Designing a nanobody against a blue copper domain protein

How do you grip a surface made mostly of loops, where small hydrophobic side chains and prolines lie beside polar groups and an acidic side chain? Covering the greasy parts releases water, but any polar group buried along the way needs a new partner. That is the problem at our site, on a blue (type 1) copper domain-containing protein from Nitrososphaerota.

Here is the target: MEEAPMEEAPMEEAPMEPETVEVSIPKGTSTPGCEANEKCFIPSTVTTSVGSTVIWTNDDSAAHTVTSGTAVNGPDGVFDSSILMSGKTFEHTFDEAGSYDYFCVVHPWMTGKVIVV

And here is the starting nanobody: QVQLQESGGGLVMTGGSLRLSCAVSGRTSSTFFLAWFRQAPGKEREFVSGMLAINGKTYSADSVKDRFTISRDKTKNTVYLQMNSLKPEDTAVYYCAASTGYLYDGSDEAKYEYYWGQGTQVTVSS

Predicted starting complex, target first:
Amino acid sequence: MEEAPMEEAPMEEAPMEPETVEVSIPKGTSTPGCEANEKCFIPSTVTTSVGSTVIWTNDDSAAHTVTSGTAVNGPDGVFDSSILMSGKTFEHTFDEAGSYDYFCVVHPWMTGKVIVV
Amino acid sequence: QVQLQESGGGLVMTGGSLRLSCAVSGRTSSTFFLAWFRQAPGKEREFVSGMLAINGKTYSADSVKDRFTISRDKTKNTVYLQMNSLKPEDTAVYYCAASTGYLYDGSDEAKYEYYWGQGTQVTVSS
């Protein structure tokens, strides 16, 4: 009579619409310490959708970079702001799903992540 | 530990050139980023130019990127800053610096340190 396969729980949340997400590099990050609370980039982890753009603003007085990869393995070539001076912005549009670690090459304790679904 | 010693500073006229050298010794194999910073009187220390040890990629502040070039001689463990078209605004104490990218005391966390030279004075007169 009733034999229907029961519905699976939704696999994951539905895909989000493309959006623009802002990340700050706050003051005081050129000295170690911000990494203990994941506050070197705020927010430290961004979860967003394919086609979204992330905009980093350097709100610190020191120069920084937004460079994909890790300090252990080095840059992986996906994006690199080069030197981002105080008050400047860098943006990157993510066209492929995946997990993107990034860091500052000048201050390698500063790490962040963008997760694209 | 990494030790750094700068040399090559001095007095130069506007438009002139200088080449700074930085001898790097100690645990140089753990070095991640080699850089020059500078500090003018009454100002905060600022980044000038740097190089990733792993692949040699360079990064330079906008104010100097067309005039200053960082380079490295691995066989001598020496980092250079070639400074061309010098301006009075470049007057500062220049510091060589190195960060480590090595891990940590057995935890999963990476530990990073910066080591600094004593500085060399560059004075650009008009």

Every structure and every effect on binding described here is computed, not measured. Numbering is sequential along each chain, with no antibody scheme. In each round, a script makes substitutions in the best nanobody so far, which we call the template.

We begin with Y59F. The binder's Tyr59, in CDR2, lies against the target's Thr65, Asp80, Ser82, Ile83 and Val105, and hydrogen bonds to Asp80. The substitution is predicted to be strongly deleterious, and no reliable binding pose emerges. Only a hydroxyl has gone, which suggests that its bond to Asp80 matters greatly.

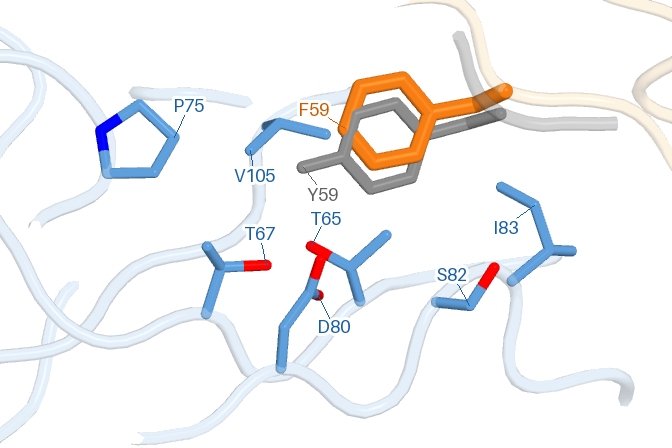
Y59F, with the old side chain gray, the new one orange, and target residues including Asp80 and Ile83 blue. In every panel, a dashed line is a polar contact in that particular model; only those that persist from model to model count as bonds in the text.

Round two, Y59E, replaces the same tyrosine beside the target's Asp80. This too is predicted to be strongly deleterious, with no dependable pose. Glutamate lacks the ring and would probably repel the aspartate.

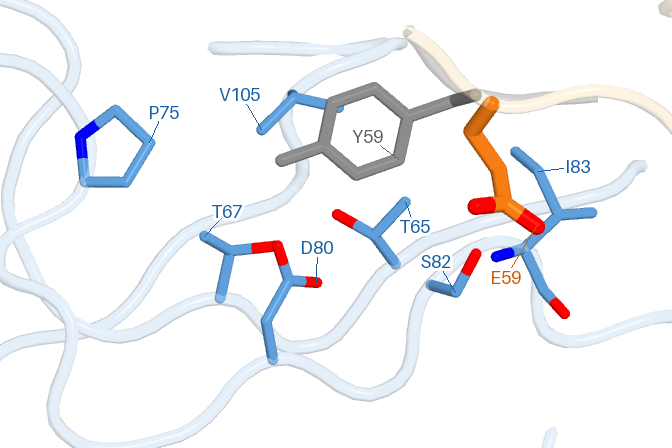
Y59E, laid onto the template's pose, near target Thr65, Asp80 and Ser82.

Round three combines K57S, L103M and Y112N. The binder's Lys57 forms a salt bridge with target Asp80, its Leu103 has no stable contact, and its Tyr112 touches target Ala71, Pro108 and Trp109. Together they are predicted to be highly deleterious. The nanobody shifts, the salt bridge disappears, and Asn112 meets target Pro32 and Trp109. Losing either the charge or the ring could be responsible.

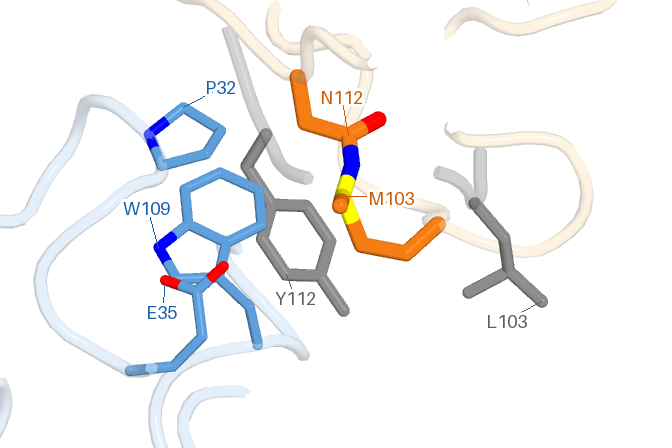
Y112N and L103M, with the old binder laid onto the new pose, and target Pro32, Glu35 and Trp109.

Next come F32L, L52M and S99I. In CDR1, Phe32 contacts the target's Ala71, Phe103, Val105 and Pro108; in CDR2, Leu52 rests on target Pro75 and Val105; and in CDR3, Ser99 grazes target Pro108. The predicted effect is strongly deleterious. Met52 adds target Phe103 and Ile99 presses on Pro108, but Leu32 keeps only Pro108. The gains may not repay the loss of a broad aromatic face.

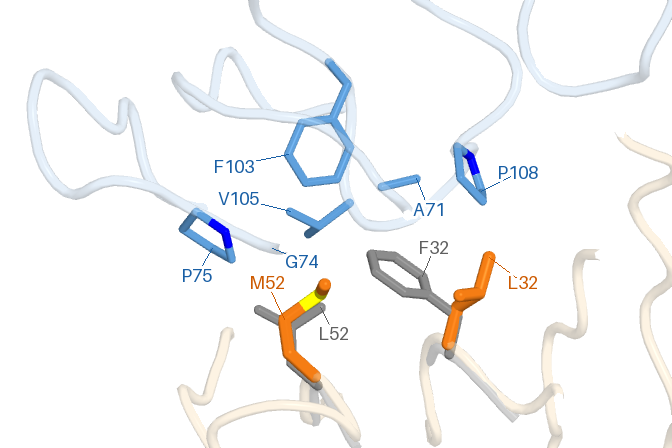
F32L and L52M among target Ala71, Pro75, Phe103, Val105 and Pro108.

Round five brings F33L, Y112Q and Y114H. The binder's Phe33 covers target Val105 and Val106, while its Tyr112 reaches Ala71, Pro108 and Trp109. Its Tyr114 also touches Trp109 and hydrogen bonds to the Val106 backbone. The set is predicted to be severely deleterious and gives no trustworthy pose. Plausibly too much aromatic surface goes at once.

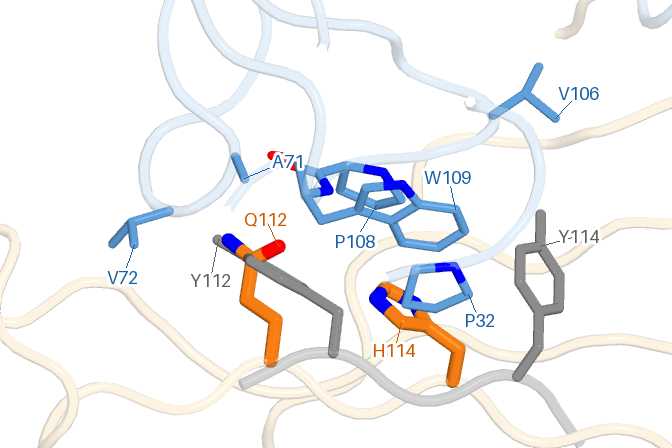
Y112Q and Y114H, with target Ala71, Val106, Pro108 and Trp109.

In round six we have F32W, A53V and G106S. Of these binder positions, only Phe32 steadily touches the target, around Phe103 and Pro108. The combination is predicted to be strongly deleterious. Trp32 gains target Gly74 but loses Val105. The larger ring may fit poorly, though the other substitutions could disturb their loops without touching the target.

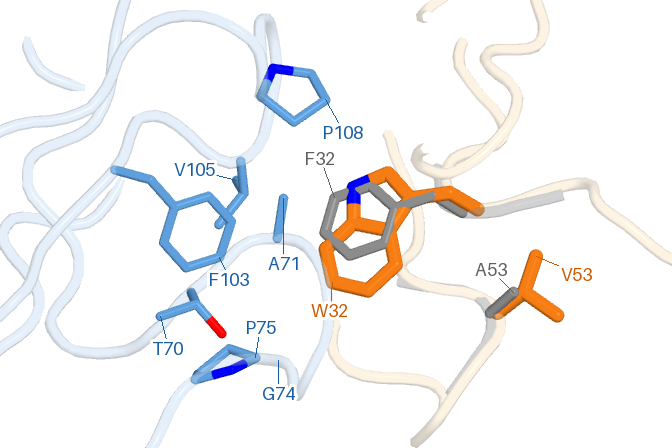
F32W and A53V, with target Ala71, Gly74, Phe103, Val105 and Pro108.

Round seven, L52A, shortens the leucine lying on target Pro75 and Val105. On its own, this is predicted to be highly deleterious. Alanine only brushes Pro75, and neighbouring contacts rearrange. Leucine probably fills a space that a methyl group cannot.

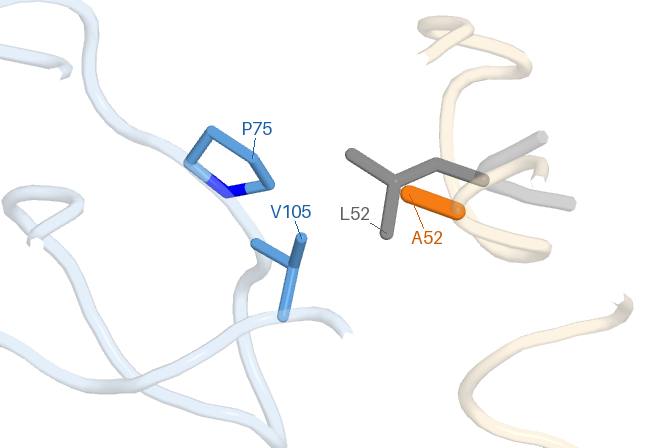
L52A beside target Pro75 and Val105.

Round eight is Y114K, at the tyrosine that meets the target's Trp109 and Val106 backbone. It is predicted to be strongly deleterious, and the nanobody cannot be placed with confidence. A flexible, charged chain seems a poor replacement for a ring that both packs and holds a hydroxyl in position.

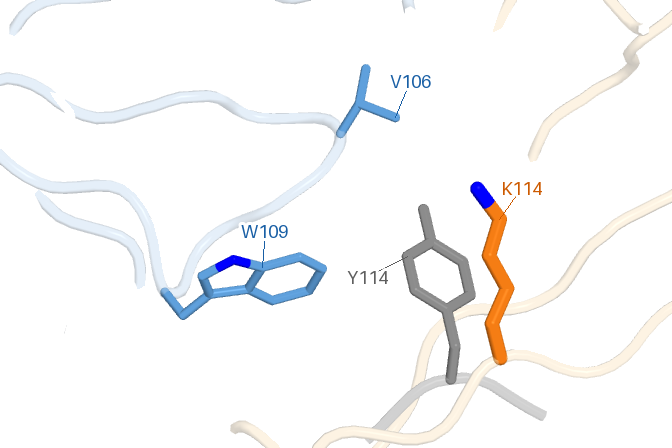
Y114K beside target Val106 and Trp109.

Round nine, still on the starting sequence, makes A110I at a CDR3 alanine with no lasting target contact. This is predicted to be beneficial, and it becomes the template. Ile110 just grazes target Val72. Elsewhere, the binder's Ile54 and Ser99 settle against target Asn73 and Pro108, while its Phe32 leaves Phe103 and its Tyr112 leaves Ala71. Such mixed changes do not clearly explain the gain.

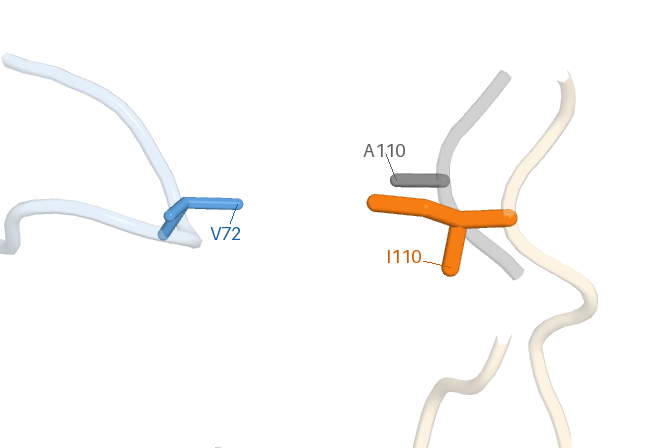
A110I beside target Val72.

Round ten tries N55I, where a CDR2 asparagine lightly touches target Pro75. The substitution is predicted to be neutral, so we keep the template. Ile55 sits more firmly on Pro75, but neighbouring Ile54 loses target Asn73, and the changes may cancel.

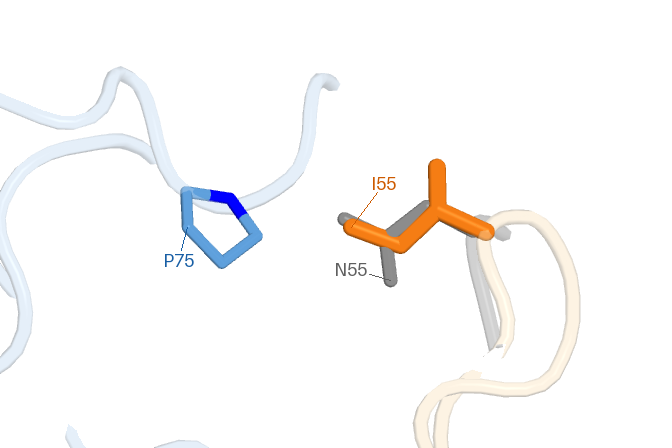
N55I beside target Pro75.

Round eleven combines F32Y, T58I and T100V. In this template, Phe32 touches target Ala71, Val72 and Pro108, and neither threonine makes a stable contact. The trio is predicted to be beneficial, and all three enter the template. Tyr32 lies against target Ala71, Val105 and Pro108 and hydrogen bonds to the Val105 backbone, while Ile58 and Val100 make no steady contact. The binder's Glu44 picks up a hydrogen bond to target Ser61, its Tyr112 trades Trp109 for Ala71, and its Ser99 eases off Pro108. The new hydroxyl is an appealing explanation, but it is never tested alone.

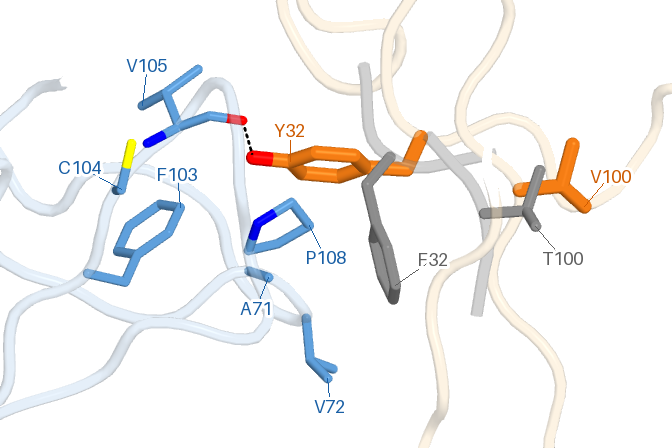
F32Y and T100V, with target Ala71, Val72, Val105 and Pro108.

Round twelve, Y59N, returns to the tyrosine bonded to target Asp80. The predicted result is strongly deleterious, without a credible pose. Asparagine can donate a hydrogen bond, but probably lacks the reach and packing surface needed here.

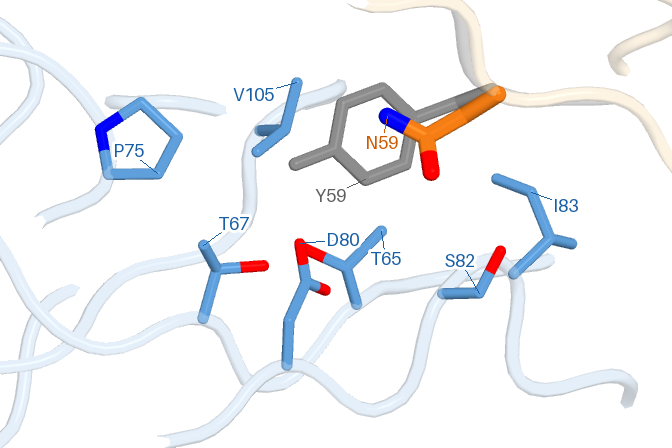
Y59N, laid onto the template's pose, near target Thr65, Asp80 and Ile83.

Round thirteen makes L52W, K57Y and Y114V, changing the leucine on target Pro75 and Val105, the lysine paired with Asp80, and the tyrosine at Val106 and Trp109. This is predicted to be severely deleterious. Trp52 adds target Gly74 and Phe103 and bonds to the Ala71 backbone, and Tyr57 finds Pro75. But the salt bridge is gone, Val114 has no stable contact, and the binder's Tyr32 loses its backbone bond. A richer interface at one spot apparently cannot offset losses elsewhere.

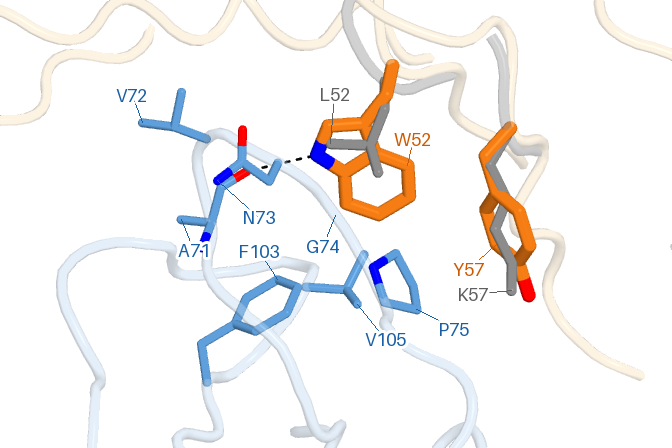
L52W and K57Y, with the old binder laid onto the new pose, and target Ala71, Gly74, Pro75 and Phe103.

Then we have I54W, Y59Q and Y114I. The binder's Ile54 touches target Asn73, and the two tyrosines bond to target Asp80 and the Val106 backbone. The set is predicted to be strongly deleterious, and no convincing pose appears. Removing both tyrosines is the likely cause, so we learn little about Trp54.

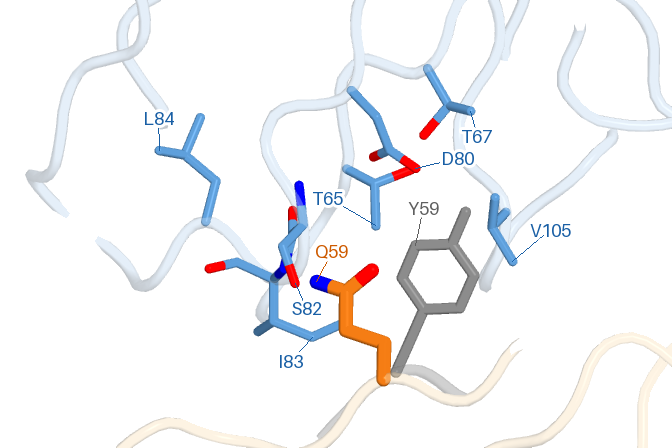
Y59Q, laid onto the template's pose, near target Asp80, Ser82 and Ile83.

Round fifteen, with Y32N, L52V and Y59L, alters side chains that all touch target Val105. It is predicted to be highly deleterious, again leaving the pose uncertain. The smaller replacements probably give up both packing and the tyrosines' hydrogen bonds, though we cannot divide the blame.

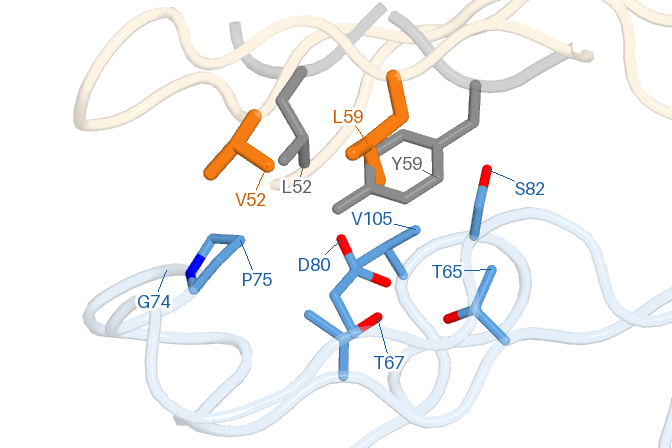
Y59L and L52V, with target Pro75, Asp80 and Val105.

Round sixteen is S99K, at the serine that skims target Pro108. Lysine is predicted to be strongly deleterious. It reaches target Pro108 and Trp109, and the binder's Ile110 closes on Val72, but its Tyr114 loses Trp109 and its Ile54 loses Asn73. The long chain may crowd its neighbours or bury an unpaired charge.

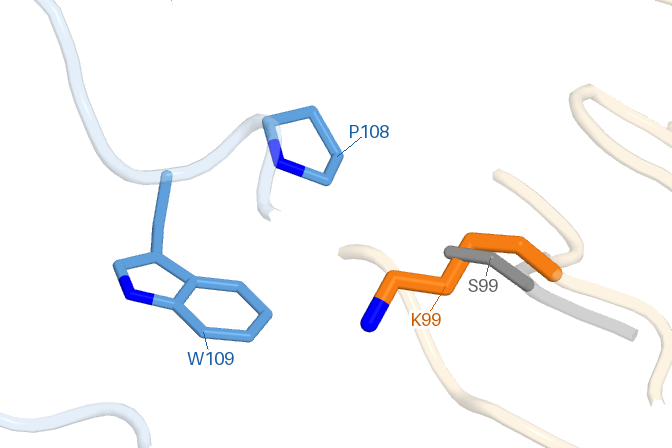
S99K beside target Pro108 and Trp109.

Round seventeen, S99A, changes that same serine near target Pro108. This one is predicted to be neutral, and the template stays. Alanine makes no steady contact, suggesting that the serine hydroxyl contributes little.

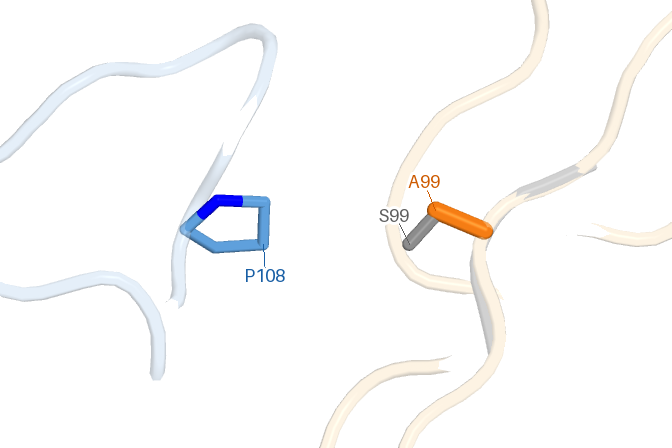
S99A beside target Pro108.

The best design is therefore the template from round eleven, carrying F32Y, T58I, T100V and A110I. Together these are predicted to be strongly beneficial relative to the start, and the interface is modelled with confidence.

Here is its sequence: QVQLQESGGGLVMTGGSLRLSCAVSGRTSSTYFLAWFRQAPGKEREFVSGMLAINGKIYSADSVKDRFTISRDKTKNTVYLQMNSLKPEDTAVYYCAASVGYLYDGSDEIKYEYYWGQGTQVTVSS

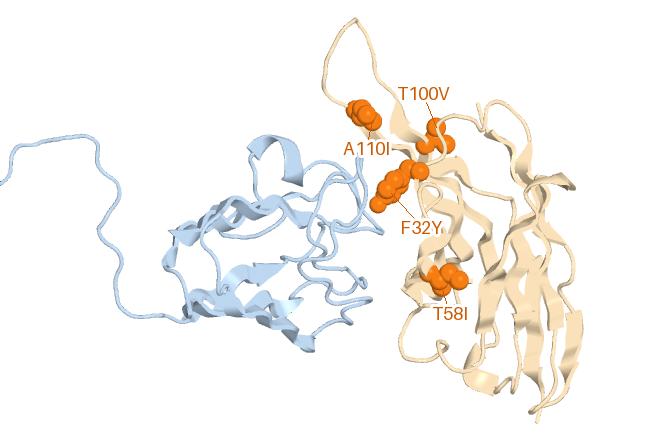
The final complex, with the target pale blue, the binder pale orange, and side chains that differ from the start as orange spheres.

So what does this target want? The predictions favor aromatic cover around its Val105, Val106, Pro108 and Trp109, with tyrosine hydroxyls meeting nearby polar groups. On the binder, single substitutions make the clearest case for Tyr59, bonded to target Asp80, for Tyr114, bonded to the Val106 backbone, and for a medium-sized hydrophobic side chain, leucine, at 52. They also favor isoleucine over alanine at 110.

Support for the binder's Tyr32, Phe33, Tyr112 and salt-bridging Lys57 comes from combined substitutions and is less direct, while its framework contacts through Glu44 and Phe47 go untested. The predictions favor keeping position 99 small, and they argue against replacing the interface tyrosines, trimming Leu52, or adding bulk that wins new contacts at the expense of existing ones.